The target is a YkgJ family cysteine cluster protein from Streptomyces.

Target sequence: MDSIAGPEAQWQTSRAKALCYRGPRYVTGADLVRIARTLALEPWHFTQTAPAAANDPTGVVLDNARRRVNVRVANAAHGCVFHIRTLEGTGRCGLGELAPVSCRMFPSVPGGNTEPAGEGGHRLDEEELAAAERQWIADRDHWFELVARWNTLAEKAETPPDVQDFQRYLLEAQAAREAGTPWPEDVVA

Starting minibinder sequence: QSKRRALAELANRALADPDADVSEVVAEARRILRRLSGRDDDDDDIDDDDDRALLVHFALRIRPLNR

Modelled complex:
């Protein structure tokens, strides 16, 4: 009887150590929009920017290509803003099933680099993991194209766009994807 | 400490109110955080990391209202 921390609690603890304390690394625009809508927040309420490498396909161009940033889930004191700490330890993710697809796949890593069962095992079975990976790939591909299209528009903008301009485009582009309509093609207000 | 208390009181009122509108409740939480930080009511930015965490955790707490 290993019941002090059941399988769910063990999984949450293992994930927190591997991901939540550092911040999730494979979040897509679709994750951000889904979270924002469900919580009645704007994406900028729970994201932050960090410098992006020149070759990062998710590097958002600002300031007429003088800066590239990643838009990431924000950190609170020592980790992901959605992580809820408890008195006894590592806590849990407050998003539950709203969590980014990549976080729900833990300990699997999106893109096929799956570690064998680590501490706490998997929450998703084999079929669910395959479906989550397909969803993540679709969301990633859309995210890459969204950023690339934004970067083209931002480079041509007369007034250098800020991160909130990008986040409005993100909301519009995701809505267009869901509606099956063309990309918004707006650059700044 | 006063920010946490004010948000907890708002969450309790909202969860007890069958007519609560989650978007309006979240907007009120943002106003509370601005006022207790000494910010202008016209300033809608929450750019302090601690206030963002409070707002996010508030939104998670009232999630059962999201219908």
């Amino acid at each position: 009887m290993d019941s002090i921390a059941g399988p769910e609690a063990q999984w949450q603890t293992s994930r927190a150590k591997a991901l939540c304390y550092r911040g999730p690394r494979y979040v897509t625009g679709a994750d951000l929009v889904r979270i924002a809508r469900t919580l009645a927040l704007e994406p900028w309420h729970f994201t932050q920017t960090a410098p992006a490498a020149a070759n990062d396909p998710t590097g958002v161009v600002l300031d007429n290509a003088r800066r590239r940033v990643n838009v990431r889930v924000a950190n609170a004191a020592h980790g992901c803003v959605f992580h809820i700490r408890t008195l006894e330890g590592t806590g849990r993710c407050g998003l539950g099933e709203l969590a980014p697809v990549s976080c729900r796949m833990f300990p699997s890593v999106p893109g096929g680099n799956t570690e064998p069962a680590g501490e706490g095992g998997h929450r998703l079975d084999e079929e669910e993991l395959a479906a989550a990976e397909r969803q993540w790939i679709a969301d990633r591909d859309h995210w890459f194209e969204l950023v690339a299209r934004w970067n083209t528009l931002a480079e041509k903008a007369e007034t250098p766009p800020d991160v909130q301009d990008f986040q409005r485009y993100l909301l519009e582009a995701q809505a267009a994807r869901e509606a099956g309509t063309p990309w918004p093609e707006d650059v700044v207000a | 400490q006063s920010k946490r208390r004010a948000l907890a009181e708002l969450a309790n009122r909202a969860l007890a109110d069958p007519d609560a509108d989650v978007s309006e409740v979240v907007a009120e939480a943002r106003r509370i955080l601005r006022r207790l930080s000494g910010r202008d009511d016209d300033d809608d930015d929450i750019d302090d990391d601690d206030d963002r965490a409070l707002l996010v955790h508030f939104a998670l707490r009232i999630r059962p209202l999201n219908r």

All structures here were computed, and every effect on binding was judged from the scores of those predicted interfaces rather than measured.

The first mutant was S23W+A59M. In the binder, Ser23 on helix 2 grazed target Ala40, and Ala59 on helix 3 rested against target Leu41. Predicted affinity was far lower than for the starting design, which remained the parent. No reliable bound arrangement emerged. Both swaps enlarged small residues near the target, so crowding was a plausible cause.

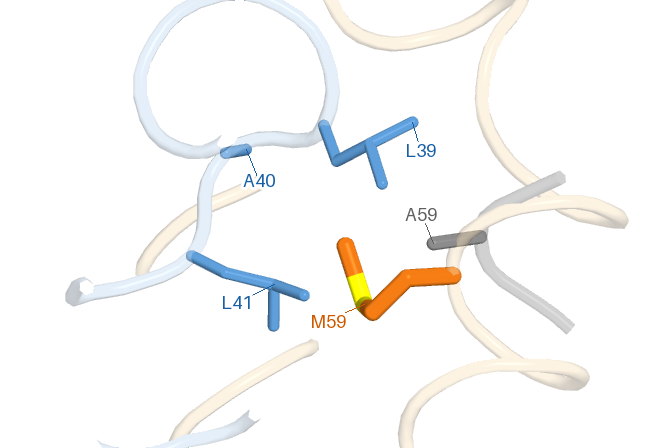
A59M beside target Leu39, Ala40 and Leu41, with the old side chain gray, the new one orange and target residues blue. The close-ups each come from a single predicted structure, whose polar contacts are dashed; the text goes by what most predictions agree on, which may be fewer bonds.

V56I+L60V altered two hydrophobic residues of helix 3. Val56 lay against target Phe46, Val81 and Phe82, and Leu60 against target Leu39, Phe82, Gly94 and Leu95. The mutant was far inferior by the score. Ile56 kept the same partners, but Val60 no longer reached Leu39 or Leu95. The binder shifted, and its His57 lost a hydrogen bond to the backbone of Val81. The shorter valine probably underfilled the space that leucine had occupied.

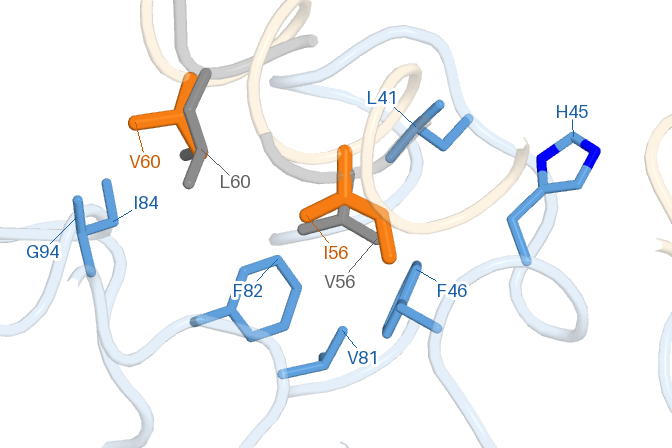
V56I+L60V among target residues including Phe46, Val81, Phe82 and Gly94.

V26Y+V56I paired the same isoleucine swap with a change on helix 2, where Val26 contacted target Ala40. This was predicted to weaken binding greatly, and the complex could not be modelled with confidence. A tyrosine ring may have been too large to sit against Ala40, although its effect could not be separated from that of Ile56.

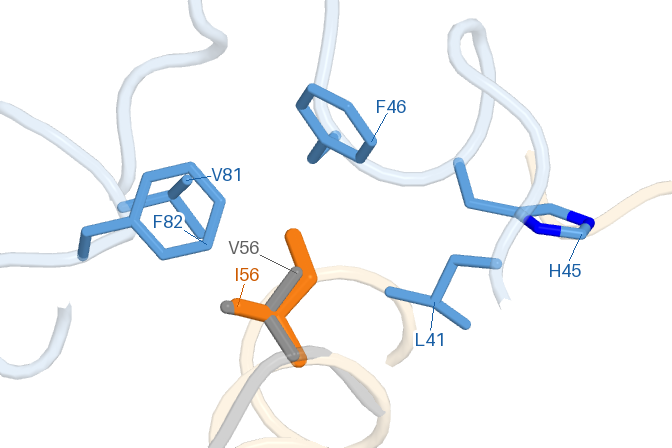
V56I with target Leu41, His45, Phe46, Val81 and Phe82.

In L55Q+N66T, the residues replaced were Leu55, which lay on target Leu41 and His45, and Asn66, which hydrogen-bonded to the backbone of target Thr38 from the binder's tail. The result was a large predicted loss, with no dependable pose. Glutamine brought a polar amide to a largely hydrophobic contact, and threonine may have been too short for the hydrogen bond.

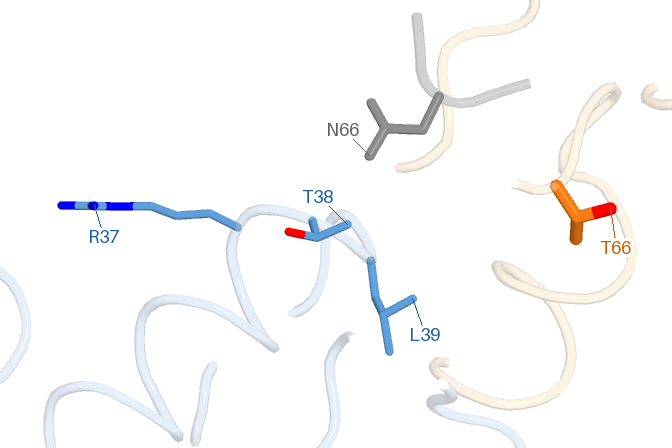
N66T, laid onto the parent's pose, near target Arg37, Thr38 and Leu39.

R52E+R63K changed arginines at either end of helix 3. Arg52 brushed target Trp44, His45, Thr47 and Val81, while Arg63 hydrogen-bonded to the backbone of target Leu95 and leaned on Leu98. Predicted affinity was lower. Glu52 settled against His45, and Lys63 lay on target Leu39 without either of the arginine's contacts. The missing hydrogen bond was a likely cost, though the charge reversal at 52 could also have mattered.

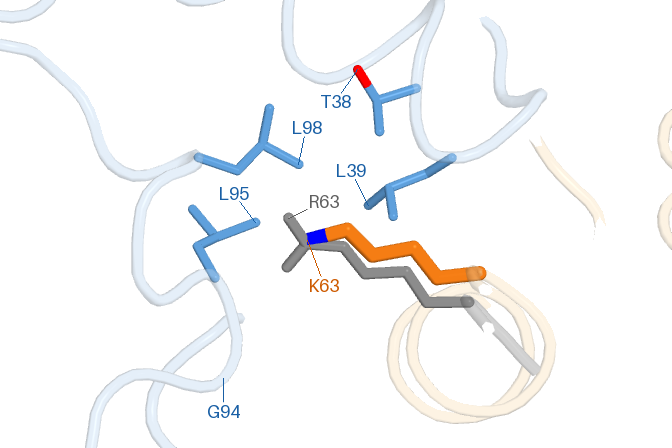
R63K with target Thr38, Leu39, Gly94, Leu95 and Leu98.

S23M+V56I revisited Ser23, at the edge of target Ala40, and Val56, on target Phe46, Val81 and Phe82. It was inferior to the parent by the score. Met23 still only skimmed Ala40 and Ile56 kept the valine's partners, so the contacts did not explain the loss. All three mutants containing Ile56 had fallen behind, hinting at a snug site, but the swap was never tested alone.

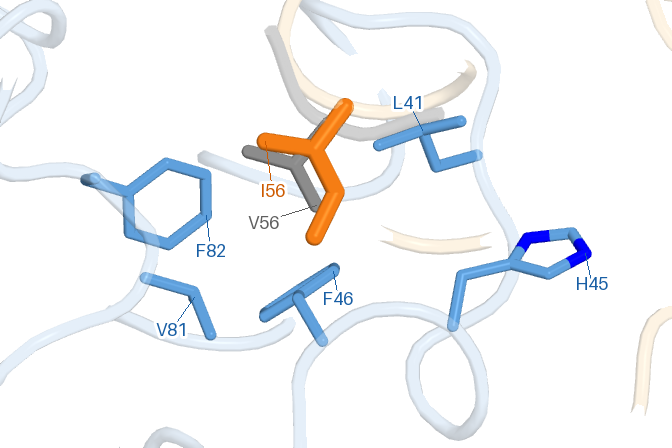
V56I against target Phe46, Val81 and Phe82, with Leu41 and His45 nearby.

A8I+I46A involved binder Ala8, on helix 1 with no stable target contact, and binder Ile46, a loop residue that lightly touched target Trp44. Predicted affinity was much lower, and the binder could not be placed reliably. Such marginal contacts did not account for this; the swaps may have disturbed the binder's own fold.

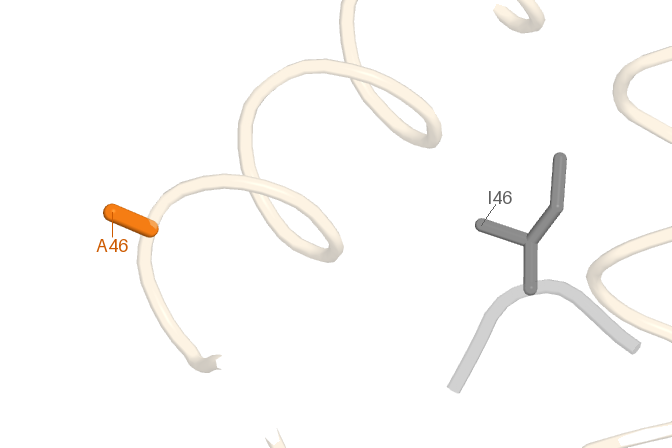
I46A, laid onto the parent's pose, with no target residue close enough to draw.

D21R+V22L fell at the start of helix 2. Asp21 had no lasting contact with the target, and Val22 sat against target Ala40. The pair was predicted to strengthen binding, and this mutant became the parent. Arg21 stayed clear of the target, while Leu22 now lay against target Leu39. The longer side chain probably made a better hydrophobic contact, though the charge change at 21 may have contributed.

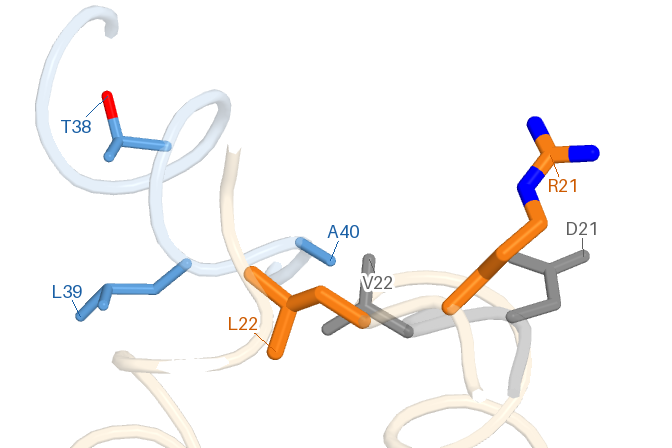
D21R+V22L beside target Thr38, Leu39 and Ala40.

R30N+V56R replaced Arg30, which lay along target His45 from helix 2, and Val56, in its site on target Phe46, Val81 and Phe82. A large predicted loss followed, and no convincing complex formed. Burying a long, charged arginine among those hydrophobic residues would be costly, and asparagine may have fallen short of His45.

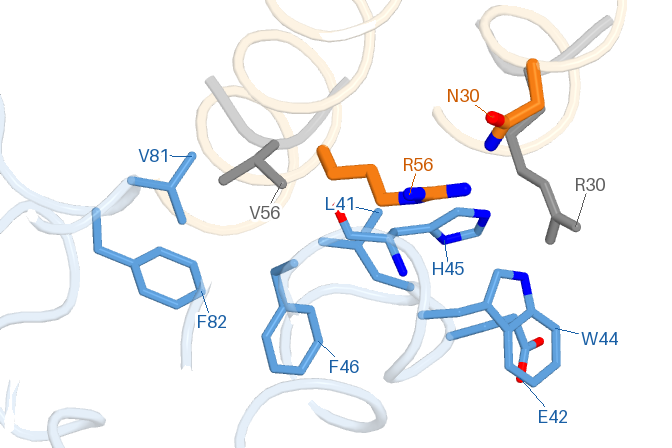
R30N+V56R, laid onto the parent's pose, near target His45, Phe46, Val81 and Phe82.

L22I+A59R acted on Leu22, next to target Leu39, and Ala59, next to target Leu41. The mutant was inferior by the score. Ile22 only grazed Leu39 and target Ala40. Arg59 contacted Leu39 and Leu41 and hydrogen-bonded to the backbone of target Thr38 and Leu39. Binder Leu60 picked up target Ile84, but it and Arg63 lost Leu39, and Val26 lost Ala40. The new hydrogen bonds apparently did not repay the disturbed packing.

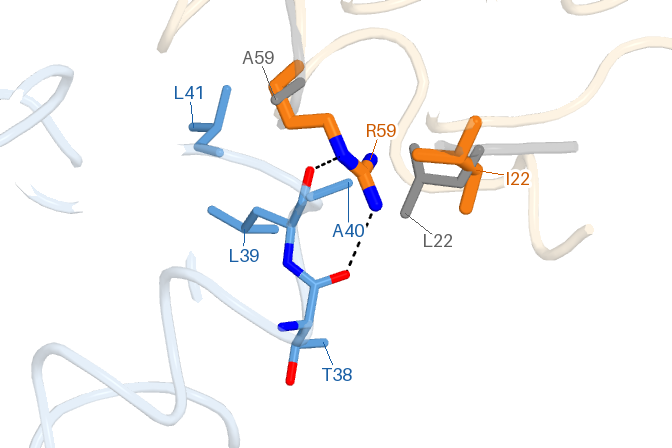
L22I+A59R around target Thr38, Leu39, Ala40 and Leu41.

R30M+L55Q changed two residues that shared target His45, with Leu55 also touching target Leu41. It was predicted to weaken binding sharply. Yet Met30 and Gln55 kept those partners, and binder Arg52 gained a contact with target Ala74. The likely trouble was chemical: position 55 had become polar against a leucine, and position 30 had lost its charge.

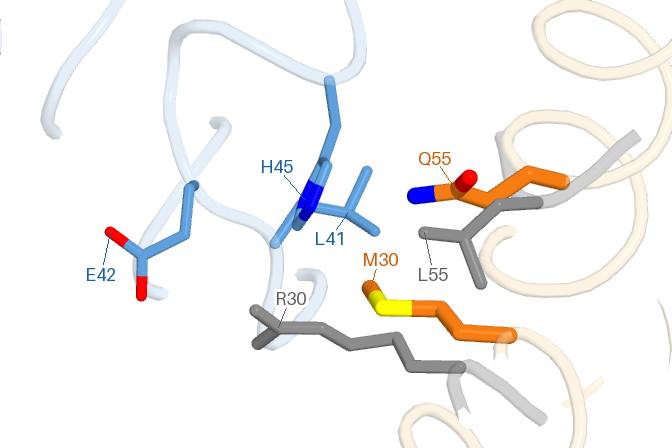
R30M+L55Q with target Leu41, Glu42 and His45.

With L22R+L55K, positive charges replaced the leucines that met target Leu39 (Leu22) and target Leu41 and His45 (Leu55). Predicted affinity was far lower, and the model gave no trustworthy placement. Either charge would probably have been poorly accommodated against the target's leucines.

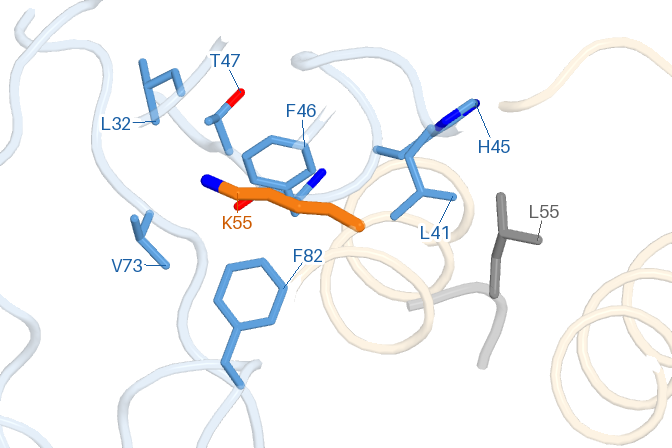
L55K, laid onto the parent's pose, with target residues including Leu41, His45, Phe46 and Phe82.

L55R+L60I combined swaps at Leu55, on target Leu41 and His45, and Leu60, on target Leu39, Phe82, Gly94 and Leu95. The predicted loss was large. Arg55 kept the leucine's partners, but Ile60 exchanged Leu39 and Leu95 for target Ile84, which binder Arg61 also reached. The binder moved, and Leu22, Val26 and Arg30 on helix 2 lost their respective contacts with Leu39, Ala40 and His45. Isoleucine and valine both branch next to the backbone, and both accompanied a shifted pose, suggesting that position 60 needed leucine's shape.

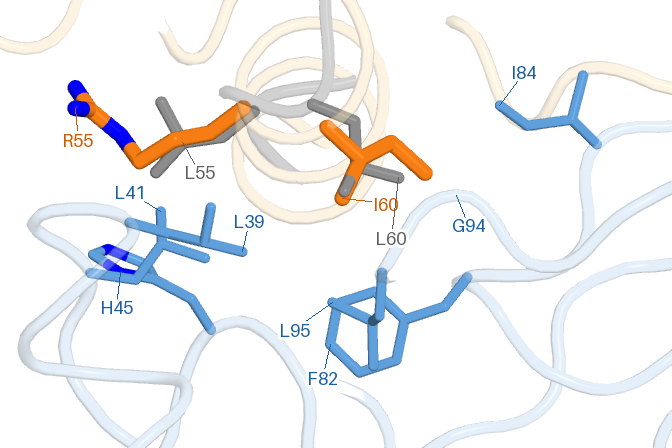
L55R+L60I among target Leu39, Leu41, His45, Phe82, Ile84, Gly94 and Leu95.

Q1P+D45S changed the binder's first residue, which made no steady contact, and Asp45 in its acidic loop, which hydrogen-bonded to target Trp44 and His45 and lay against Trp44. Predicted affinity was essentially unchanged, and the parent was kept. Neither Pro1 nor Ser45 engaged the target, but binder Asp44 formed a hydrogen bond to Trp44. The neighboring aspartate seemed able to stand in.

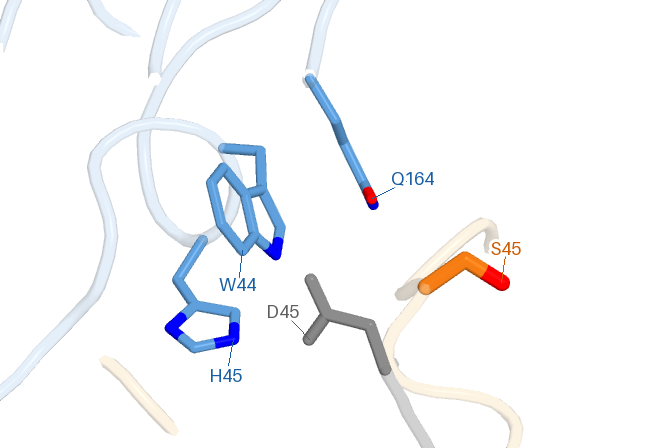
D45S near target Trp44, His45 and Gln164.

L22V+L55Y restored the original valine in place of Leu22, on target Leu39, and put a ring in place of Leu55, on target Leu41 and His45. The mutant was inferior by the score. Val22 returned to target Ala40, and Tyr55 kept the leucine's partners. Giving up Leu39 was consistent with leucine being preferred at 22, although the bulkier tyrosine could have shared the blame.

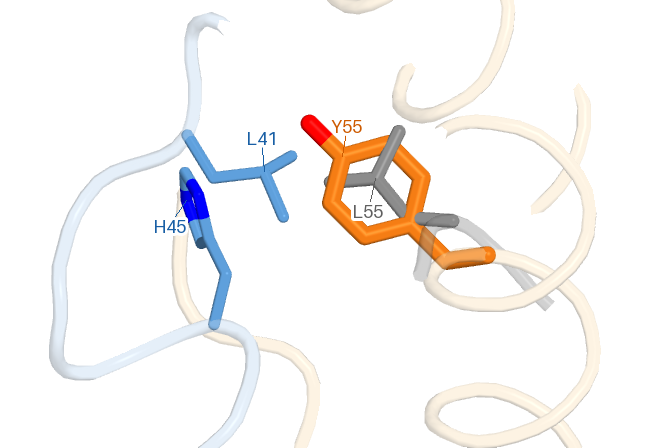
L55Y against target Leu41 and His45.

R30E+L55D introduced acids at Arg30, beside target His45, and Leu55, on target Leu41 and His45. This was predicted to weaken binding severely, leaving no credible pose. Aspartate is short, charged and a poor helix former, so it was unlikely to replace leucine's packing. Both acids also lay near target Glu42, which may have repelled them.

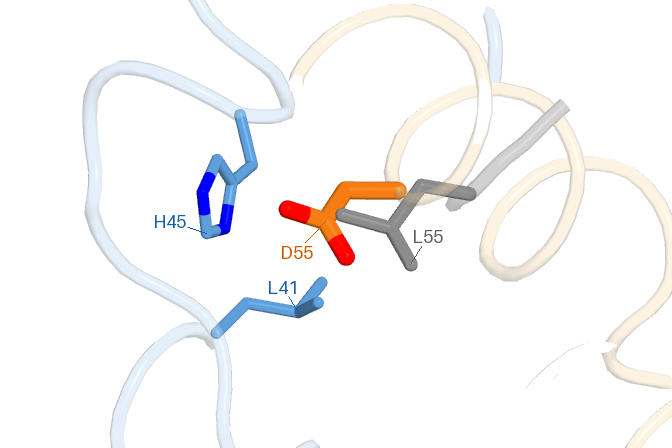
L55D with target Leu41 and His45.

D45V+A53E replaced binder Asp45, hydrogen-bonded to target Trp44 and His45, and Ala53 on helix 3, which just reached target Val81. Predicted affinity was higher, and the mutant took over as parent. Val45 only brushed target Gln164, while binder Asp44 assumed the hydrogen bonds to both Trp44 and His45. Glu53 extended to target Ala76. Since removing Asp45 had earlier been about neutral, the added reach at 53 was a reasonable explanation, but valine or the fuller handover to Asp44 could also have helped.

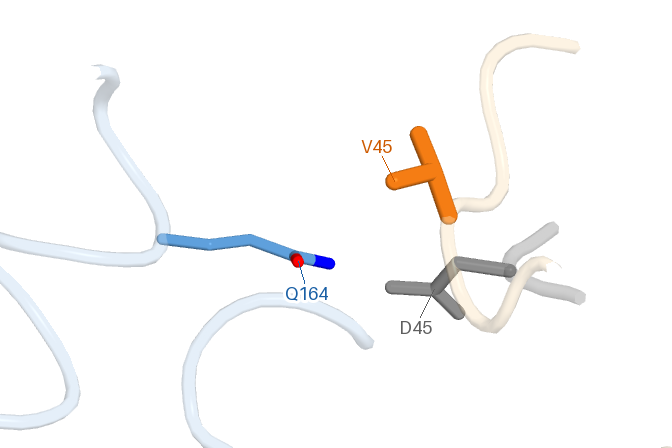
D45V near target Gln164, with the old binder laid onto the new pose.

D41P+I62V concerned binder Asp41, in the acidic loop, and Ile62, on helix 3, neither of which held a target contact. The mutant was superior by the score, and both swaps were kept. Pro41 and Val62 also stayed off the target, so contacts offered no explanation. Proline may have stiffened the loop leading to Asp44.

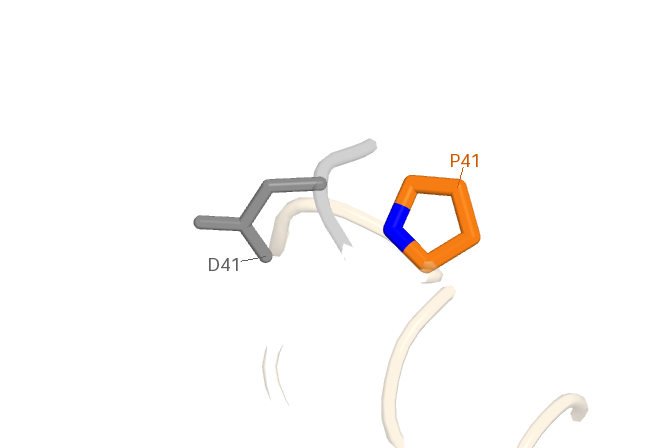
D41P, with no target residue near enough to be shown.

That mutant, carrying D21R+V22L+D41P+D45V+A53E+I62V, was the best design overall. It was far superior to the start by the score, and its interface was predicted with confidence.

Final sequence: QSKRRALAELANRALADPDARLSEVVAEARRILRRLSGRDPDDDVIDDDDDRELLVHFALRVRPLNR

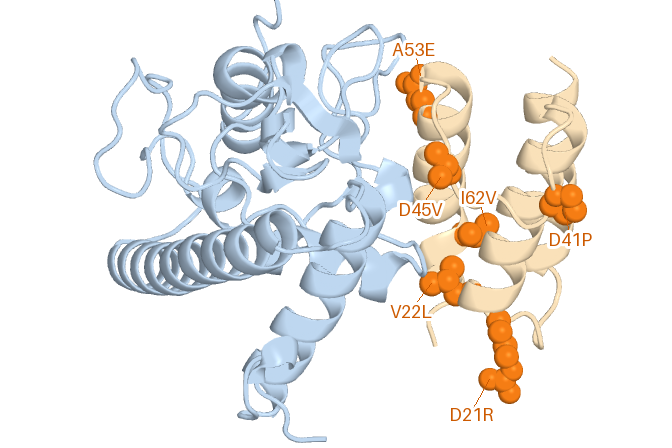
The whole final complex, with the target pale blue, the binder pale orange and side chains that differ from the start as orange spheres.

The predictions favored a closely fitted hydrophobic face on the binder's helix 3: Leu55 on target Leu41 and His45, Val56 on Phe46, Val81 and Phe82, a small Ala59 on Leu41, and Leu60 on Leu39, Phe82, Gly94 and Leu95. Helix 2 supported it with Leu22 on target Leu39 and Ala40, a compact Val26 on Ala40, and Arg30 along His45.

Around that core, the favored design used polar side chains with enough reach. Binder His57 and Arg63 hydrogen-bonded to the backbone of target Val81 and Leu95, respectively, and a loop aspartate, finally Asp44, bonded to target Trp44 and His45. Binder Arg52 lay against target His45, Phe46 and Ala74, and Glu53 against Ala76 and Val81.

The predictions disfavored mutants with polar or charged residues at binder positions 55 and 56, extra bulk at 23, 26, 56 or 59, valine or isoleucine at 60, or replacements for Arg30 and Arg63. Because swaps always came in pairs, these preferences were inferred rather than isolated. The predicted gains all came from mutants that left the helix 3 core intact and adjusted the rim or positions outside the interface.